Scientist: The target is a phospholipase D family protein from Enterobacterales.

Target sequence: MFNNKTILTLSLLAILNASPAYALSLSDIVDSAKQALTKNSESDENQNSMESTSHSYNDAVGESRIAIGFSPEGSAQKAILDLINSAKKEIRLAAYSFTSPEVVKALIQAKHRGVDVKLVVDYKGNMGKSSIAAMNLIVNTGIPIRTIQKYAIHHDKFIIVDRVSVETGSFNYSRSANSRNSENAIVLYNMPQVASQFLSHWTSRWNDGTPWKSTY

Starting minibinder: DDDDEDEAYDALIDAFKVKDKEEKKRRLYEVLRRYFGYGPGFLADLAVIVFDDDDDDDDDARRTIIFSLVARRSKNGARAVDELERRLR

This is the structural model for those sequences.
């Protein structure tokens, strides 16, 4: 089982300079993830020797792991697509620029598998032709998508899968982010306390969004 | 009426058997336009995502997208997908 302190420290990965109150180094985050993984393994062993009912919420969670990718070499997009393709129950996506045919296809394929998919994206950052095409296809295949204008920029770029896994990083969901830009993406598999923090944030932004209606 | 969607399903299956990518696209678009009311503007935008390269590896994704669009507007709803999958085999 992951503890809340370990998960919260992973949520602060983007902070580069430390202060004792809230900033973390990457090595601290990796150590915290390893510690949470050890506790999760011990809880599974304890579940076998103690009581199964006290650990029922962890029965669906696999072992924690981290996948990391970069652009333009393709490993960032691969990590993102692998996460989407692993989804069994739900996907919650927040984006700035949303144009990627590869990500759109993967989301629609997840919907076809029965995954509950919902998206919230920036309004102004998606008024170009490629974004409108992506959003129109998404909504016409039955995936709810909302645009948000409340903030100067909705600059989030993260994906939550099955309430337990999260992708985050610099990668806008675009072909440029895959093939032209220098980007990073990290996937935190099976870290439910991290995922719950991102899901709370996602839900706030979703509630501020406006449903996108196909322009057709 | 039932004959119209039956004709559309057969046309979709036949279109997916076409090897030439441009002819496959033309036939798929004609079915979406004629039988399911998708306009030419939407179909042009669809091409940016579904037919934007010669990616034969994406035939499953292409089929899934087209079948989802059909189901969205079919009177048979999600059962349209089951029927189309059956006819593919």
């Amino acid at each position: 089982m992951f503890n809340n302190k370990t998960i919260l420290t992973l949520s602060l990965l983007a902070i580069l300079n430390a202060s004792p109150a809230y900033a973390l180094s990457l090595s601290d985050i990796v150590d915290s993830a390893k510690q949470a993984l050890t506790k999760n393994s011990e809880s599974d062993e304890n579940q076998n020797s103690m009581e199964s009912t006290s650990h029922s919420y962890n029965d669906a969670v696999g072992e924690s792991r981290i996948a990391i990718g970069f652009s333009p070499e393709g490993s960032a997009q691969k990590a993102i697509l692998d996460l989407i393709n692993s989804a069994k129950k739900e996907i919650r996506l927040a984006a700035y620029s949303f144009t990627s045919p590869e990500v759109v296809k993967a989301l629609i394929q997840a919907k076809h598998r029965g995954v509950d998919v919902k998206l919230v994206v920036d309004y102004k950052g998606n008024m170009g032709k490629s974004s409108i095409a992506a959003m129109n296809l998404i909504v016409n295949t039955g995936i709810p998508i909302r645009t948000i204008q409340k903030y100067a920029i909705h600059h989030d770029k993260f994906i939550i899968v099955d309430r337990v896994s999260v992708e985050t990083g610099s990668f806008n969901y675009s072909r440029s982010a895959n093939s032209r830009n220098s980007e990073n993406a990290i996937v935190l598999y099976n870290m439910p306390q991290v995922a719950s923090q991102f899901l709370s944030h996602w839900t706030s932004r979703w509630n501020d969004g406006t449903p996108w209606k196909s322009t057709y | 009426d039932d004959d119209d969607e039956d004709e559309a399903y057969d046309a979709l299956i036949d279109a997916f058997k076409v090897k030439d990518k441009e002819e496959k696209k033309r036939r798929l678009y004609e079915v979406l336009r004629r039988y399911f009311g998708y306009g030419p503007g939407f179909l042009a935008d669809l091409a940016v995502i579904v037919f934007d390269d010669d990616d034969d590896d994406d035939d499953d994704a292409r089929r899934t997208i087209i079948f989802s669009l059909v189901a969205r507007r079919s009177k048979n709803g999600a059962r349209a997908v089951d029927e189309l999958e059956r006819r593919l085999r």

All structures and binding effects here are computational predictions, not experimental measurements.

In the starting design, our baseline, binder loop residue Asp52 forms a salt bridge with target Arg175. Is this binder improved by D52N?

Colleague: It appears not; predicted binding is about the same, so the baseline stays. Asn52 hydrogen-bonds to Arg175, and binder Ile49 loses its packing against target Lys105. A neutral amide seems to serve about as well as a charge here.

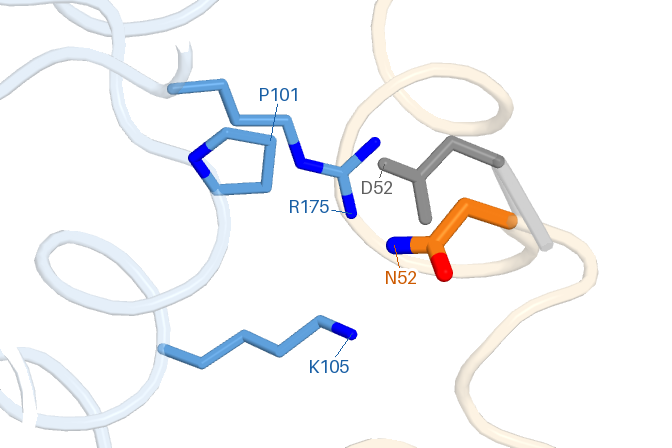
D52N near target Pro101, Lys105 and Arg175, with the old side chain gray, the new one orange and target residues blue. Throughout, dashed lines are the polar contacts of just the one model drawn; a bond that most other predictions lack is treated as absent in the text.

Scientist: Binder Val50 grazes target Lys105 and Leu137, while binder Leu69 rests against Leu137, Asn140 and Thr141. Does the V50A, L69F mutant weaken or strengthen the association?

Colleague: It weakens it in the predictions, and no reliable pose emerges. Phenylalanine may be too bulky, or alanine may leave a gap, but their effects can't be separated.

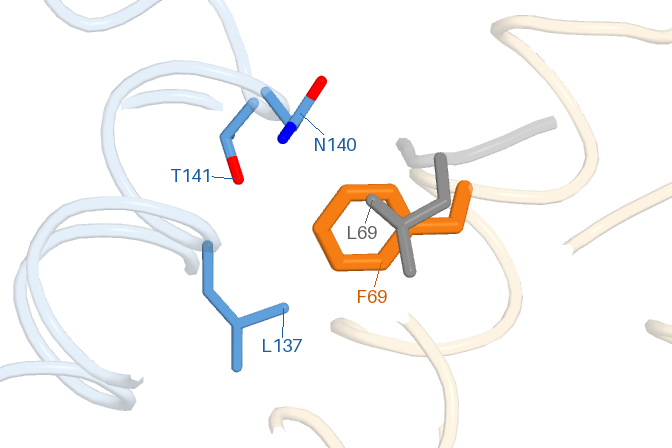
L69F beside target Leu137, Asn140 and Thr141.

Scientist: Binder Ile49, in helix 3, contacts target Pro101, Val104, Lys105, Ala134 and Leu137, the last shared with binder Leu69 in helix 4. What do I49A and L69D do to the strength of the complex?

Colleague: They are predicted to weaken it greatly, leaving the binder's placement uncertain. Alanine probably underfills a hydrophobic patch, and aspartate would bring to it a charge that is costly to bury.

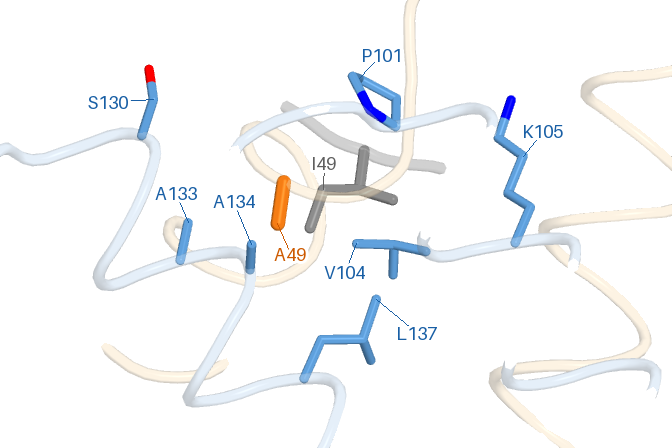
I49A laid onto the earlier pose, near target Pro101, Val104, Ala134 and Leu137.

Scientist: Binder Tyr38 brushes target Asn140, binder Phe42 lies against Asn136, Leu137, Asn140 and Tyr216, and binder Asp58 forms a salt bridge with Lys105. Is the binder improved by Y38H, F42Y and D58E?

Colleague: It appears not; computed binding worsens sharply, with no dependable pose to inspect. The substitutions look mild, but a hydroxyl at position 42 might be buried without a partner. Either of the others could also contribute.

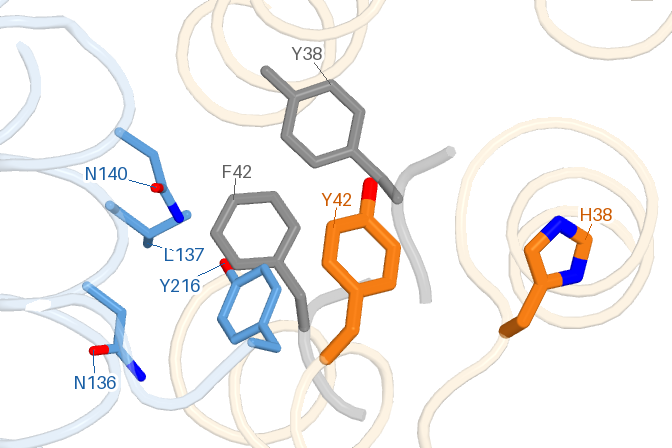
F42Y and Y38H with target Asn136, Leu137, Asn140 and Tyr216.

Scientist: Binder Asp45 touches target Ala133 and hydrogen-bonds to Tyr216. In binder helix 4, Ala61 meets target Lys105 and Gln109, and Arg72 meets target Asn140. Does the D45E, A61N, R72E mutant weaken or strengthen the association?

Colleague: It weakens the modelled association, and the new contacts are unclear. A longer acid might misplace the hydrogen bond, or asparagine might crowd the space alanine fits. The starting design remains the baseline.

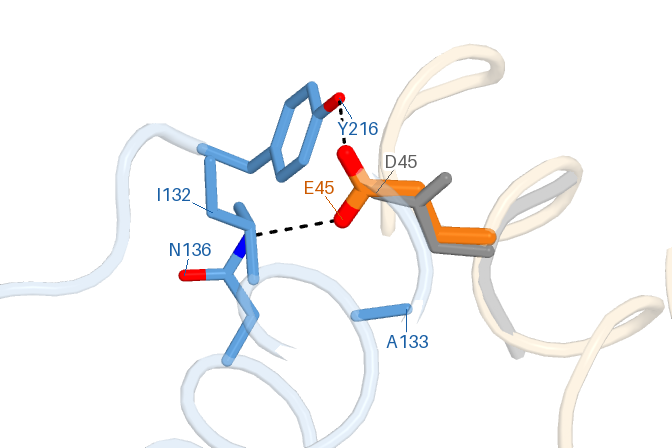
D45E near target Ala133, Asn136 and Tyr216.

Scientist: Binder Val48 just reaches target Pro101, and binder Thr64 sits against Gln109 and His112. What do V48K and T64A do to the strength of the complex?

Colleague: They are predicted to strengthen it, and both enter the baseline. Lys48 has no lasting target contact, while Ala64 keeps both neighbours. Binder Phe67 gains target His112, although binder Phe42 loses Asn136, and binder Ile49 loses Val104 and its backbone hydrogen bond to Lys105. Alanine, small and helix-friendly, may let helix 4 settle better, but neither substitution is seen alone.

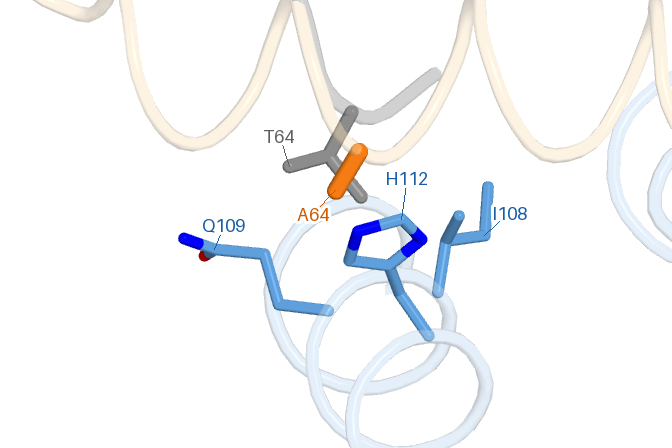
T64A beside target Ile108, Gln109 and His112.

Scientist: Binder Ile49 now contacts target Pro101 and Leu137, binder Ile65 contacts Lys105 and Ile108, and binder Arg73 skims Asn140. Is the binder improved by I49A, I65L and R73F?

Colleague: It appears not; predicted binding is far worse, with no trustworthy pose. Both mutants containing I49A fall steeply, which suggests that isoleucine's bulk matters there, though each carries other substitutions.

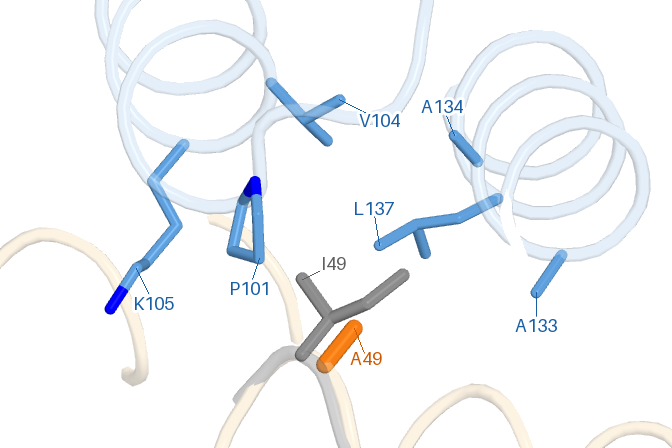
I49A superimposed on the earlier pose, with target Pro101, Val104 and Leu137.

Scientist: Binder Gly41 lightly touches target Tyr216, and binder Ser68 lies against Thr141. Does the G41A, S68K mutant weaken or strengthen the association?

Colleague: It weakens it greatly in the predictions, and the binder can't be placed with confidence. Both substitutions enlarge small residues facing the target, so crowding at either is plausible.

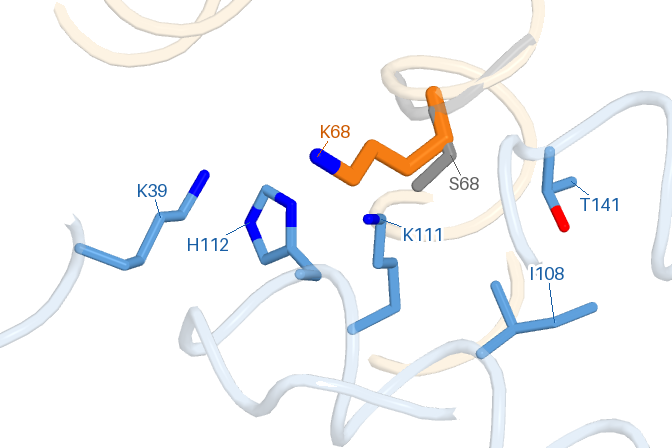
S68K among target Ile108, Lys111, His112 and Thr141.

Scientist: Binder Arg72 currently touches target Asn140 and Gly142. What does R72Q do to the strength of the complex?

Colleague: It strengthens the modelled complex and joins the baseline. Gln72 meets target Thr141 and Gly142, and binder Phe42 regains Asn136. A shorter, neutral polar side chain seems to fit better where this target helix ends.

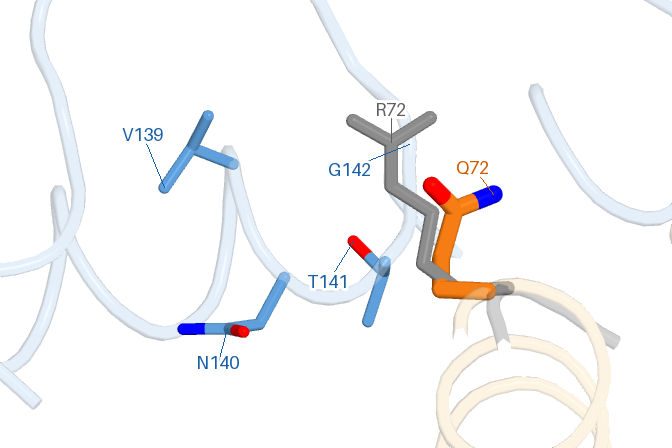
R72Q near target Asn140, Thr141 and Gly142.

Scientist: Binder Ala64 contacts target Gln109 and His112, and binder Ser68 contacts Thr141. Is the binder improved by A64P and S68A?

Colleague: It appears not; computed binding is much worse. The pose shifts, with Pro64 keeping only His112 and Ala68 still on Thr141. Binder Ala61 loses target Gln109, and binder Phe67 loses His112. Proline, which can't donate a backbone hydrogen bond, probably distorts helix 4, although losing serine's hydroxyl may matter too.

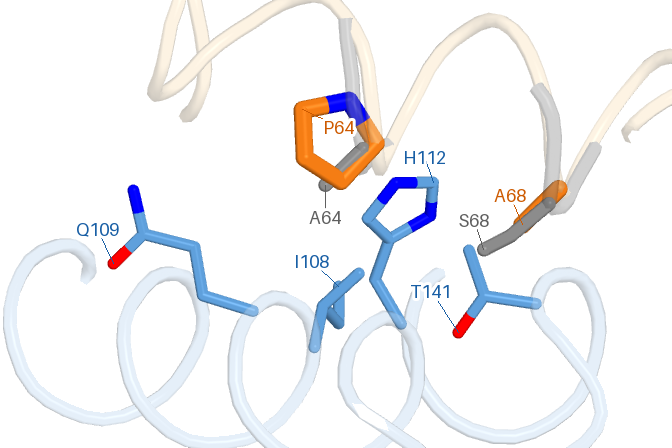
A64P and S68A with target Gln109, His112 and Thr141.

Scientist: Binder Phe42 spans target Asn136, Leu137, Asn140 and Tyr216. Binder Asp52 pairs with Arg175, and binder Asp58 now only grazes Gln109. Does the F42L, D52Q, D58L mutant weaken or strengthen the association?

Colleague: It is expected to weaken it, so the baseline stands. Leu42 keeps only Tyr216, and binder Leu46 loses target Leu137. Gln52 hydrogen-bonds to Arg175, binder Asp53 takes over the salt bridge, and Leu58 brushes target Lys105. Thinner packing without the aromatic ring is a likely cause, though it isn't isolated.

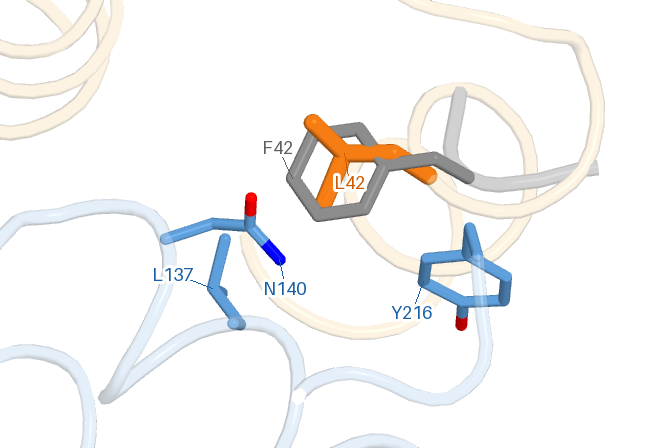
F42L with the old binder laid onto the new pose, beside target Leu137, Asn140 and Tyr216.

Scientist: Binder Asp59 and Ile66 in helix 4, and Asp82 in helix 5, have no consistent target contact. What do D59E, I66V and D82R do to the strength of the complex?

Colleague: They are predicted to strengthen it, and all three carry forward. The new residues make no regular contact either, while binder Ile65 loses target Lys105 and binder Leu69 loses Leu137. The contacts don't explain the gain.

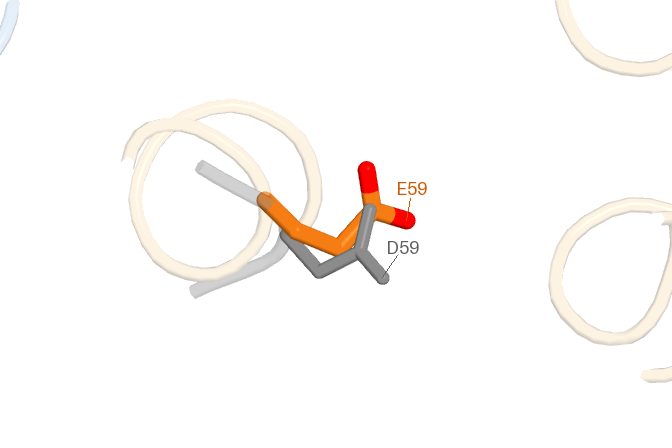
D59E, with no target residue close enough to draw.

Scientist: Binder Ile65, in helix 4, rests on target Ile108. Is the binder improved by I65T?

Colleague: It appears so; predicted binding improves, and this becomes the baseline. Thr65 still meets Ile108. Threonine is branched like isoleucine but smaller and more polar, which may suit a spot bordered by polar target residues.

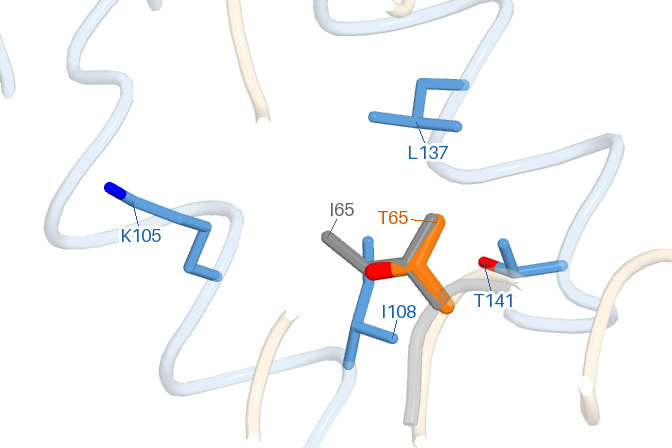
I65T among target Lys105, Ile108, Leu137 and Thr141.

Scientist: Tyr29 and Arg33, in binder helix 2, make no sustained contact with the target. Does the Y29F, R33A mutant weaken or strengthen the association?

Colleague: It strengthens the computed association, so the baseline takes both. Neither new residue settles against the target. An effect on the binder's own fold is possible, but the contacts offer no explanation.

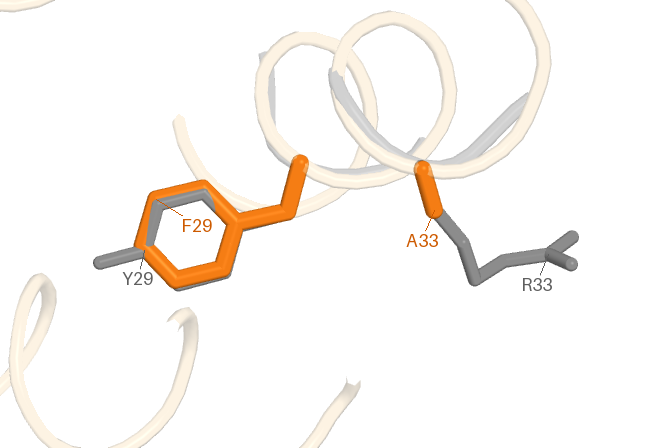
Y29F and R33A, with no target residue near enough to show.

Scientist: Binder Arg63, in helix 4, also lacks a stable target contact. What does R63K do to the strength of the complex?

Colleague: Nothing notable is predicted, and Arg63 stays. Lysine likewise finds no steady partner and keeps the positive charge, which probably explains the indifference.

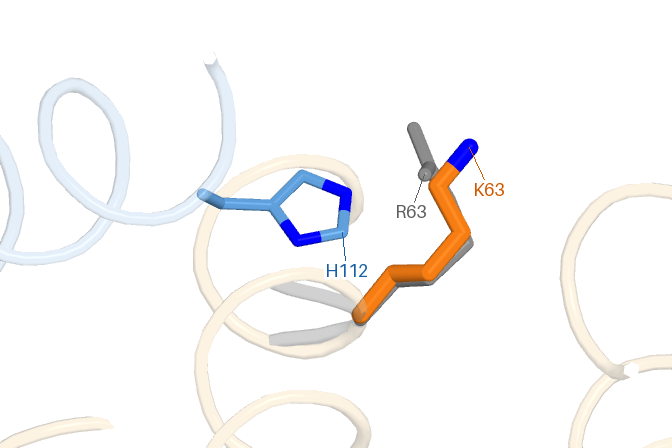
R63K with target His112.

Scientist: Which design is best overall?

Colleague: The one carrying Y29F, R33A, V48K, D59E, T64A, I65T, I66V, R72Q and D82R. It is predicted to be far better than the start, with a confidently modelled interface.

Its sequence: DDDDEDEAYDALIDAFKVKDKEEKKRRLFEVLARYFGYGPGFLADLAKIVFDDDDDDDEDARRATVFSLVAQRSKNGARAVRELERRLR

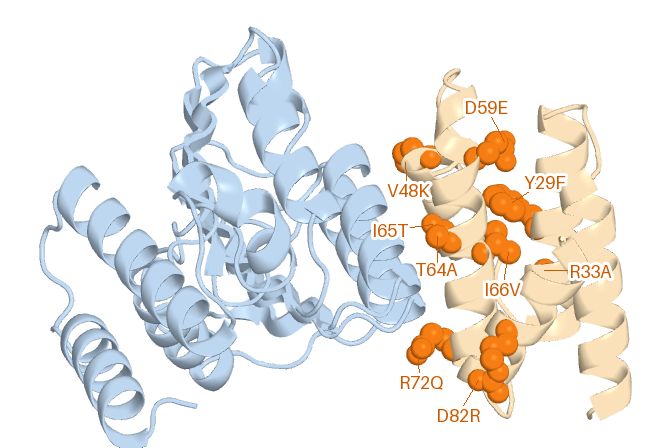
The final complex, with the target pale blue, the binder pale orange and side chains that differ from the start as orange spheres.

Scientist: What does this target want from a binder?

Colleague: The predictions favor two helices covering the patch around target Leu137. On binder helix 3, they favor large hydrophobic residues: aromatic Phe42 against target Leu137, Asn140 and Tyr216, Leu46 against target Leu137, and Ile49 against target Pro101, Val104, Ala133 and Leu137. Binder Asp45 and the backbone of Gly41 hydrogen-bond to target Tyr216.

On binder helix 4, they favor small residues: Ala61 and Ala64 by target Gln109, Thr65 on target Ile108, and Ser68 on target Thr141. Neutral Gln72 suits target Thr141 and Gly142. Around these, binder Asp58 pairs with target Lys105, Phe67 and Glu85 meet target His112, and Leu69 covers target Asn140 and Thr141.

The predictions argue against shrinking binder positions 42 or 49, enlarging 41 or 68, putting a charge or ring at 69, or placing proline in helix 4, though each warning comes from combined substitutions. They also favor some changes away from the interface, for reasons the contacts don't reveal.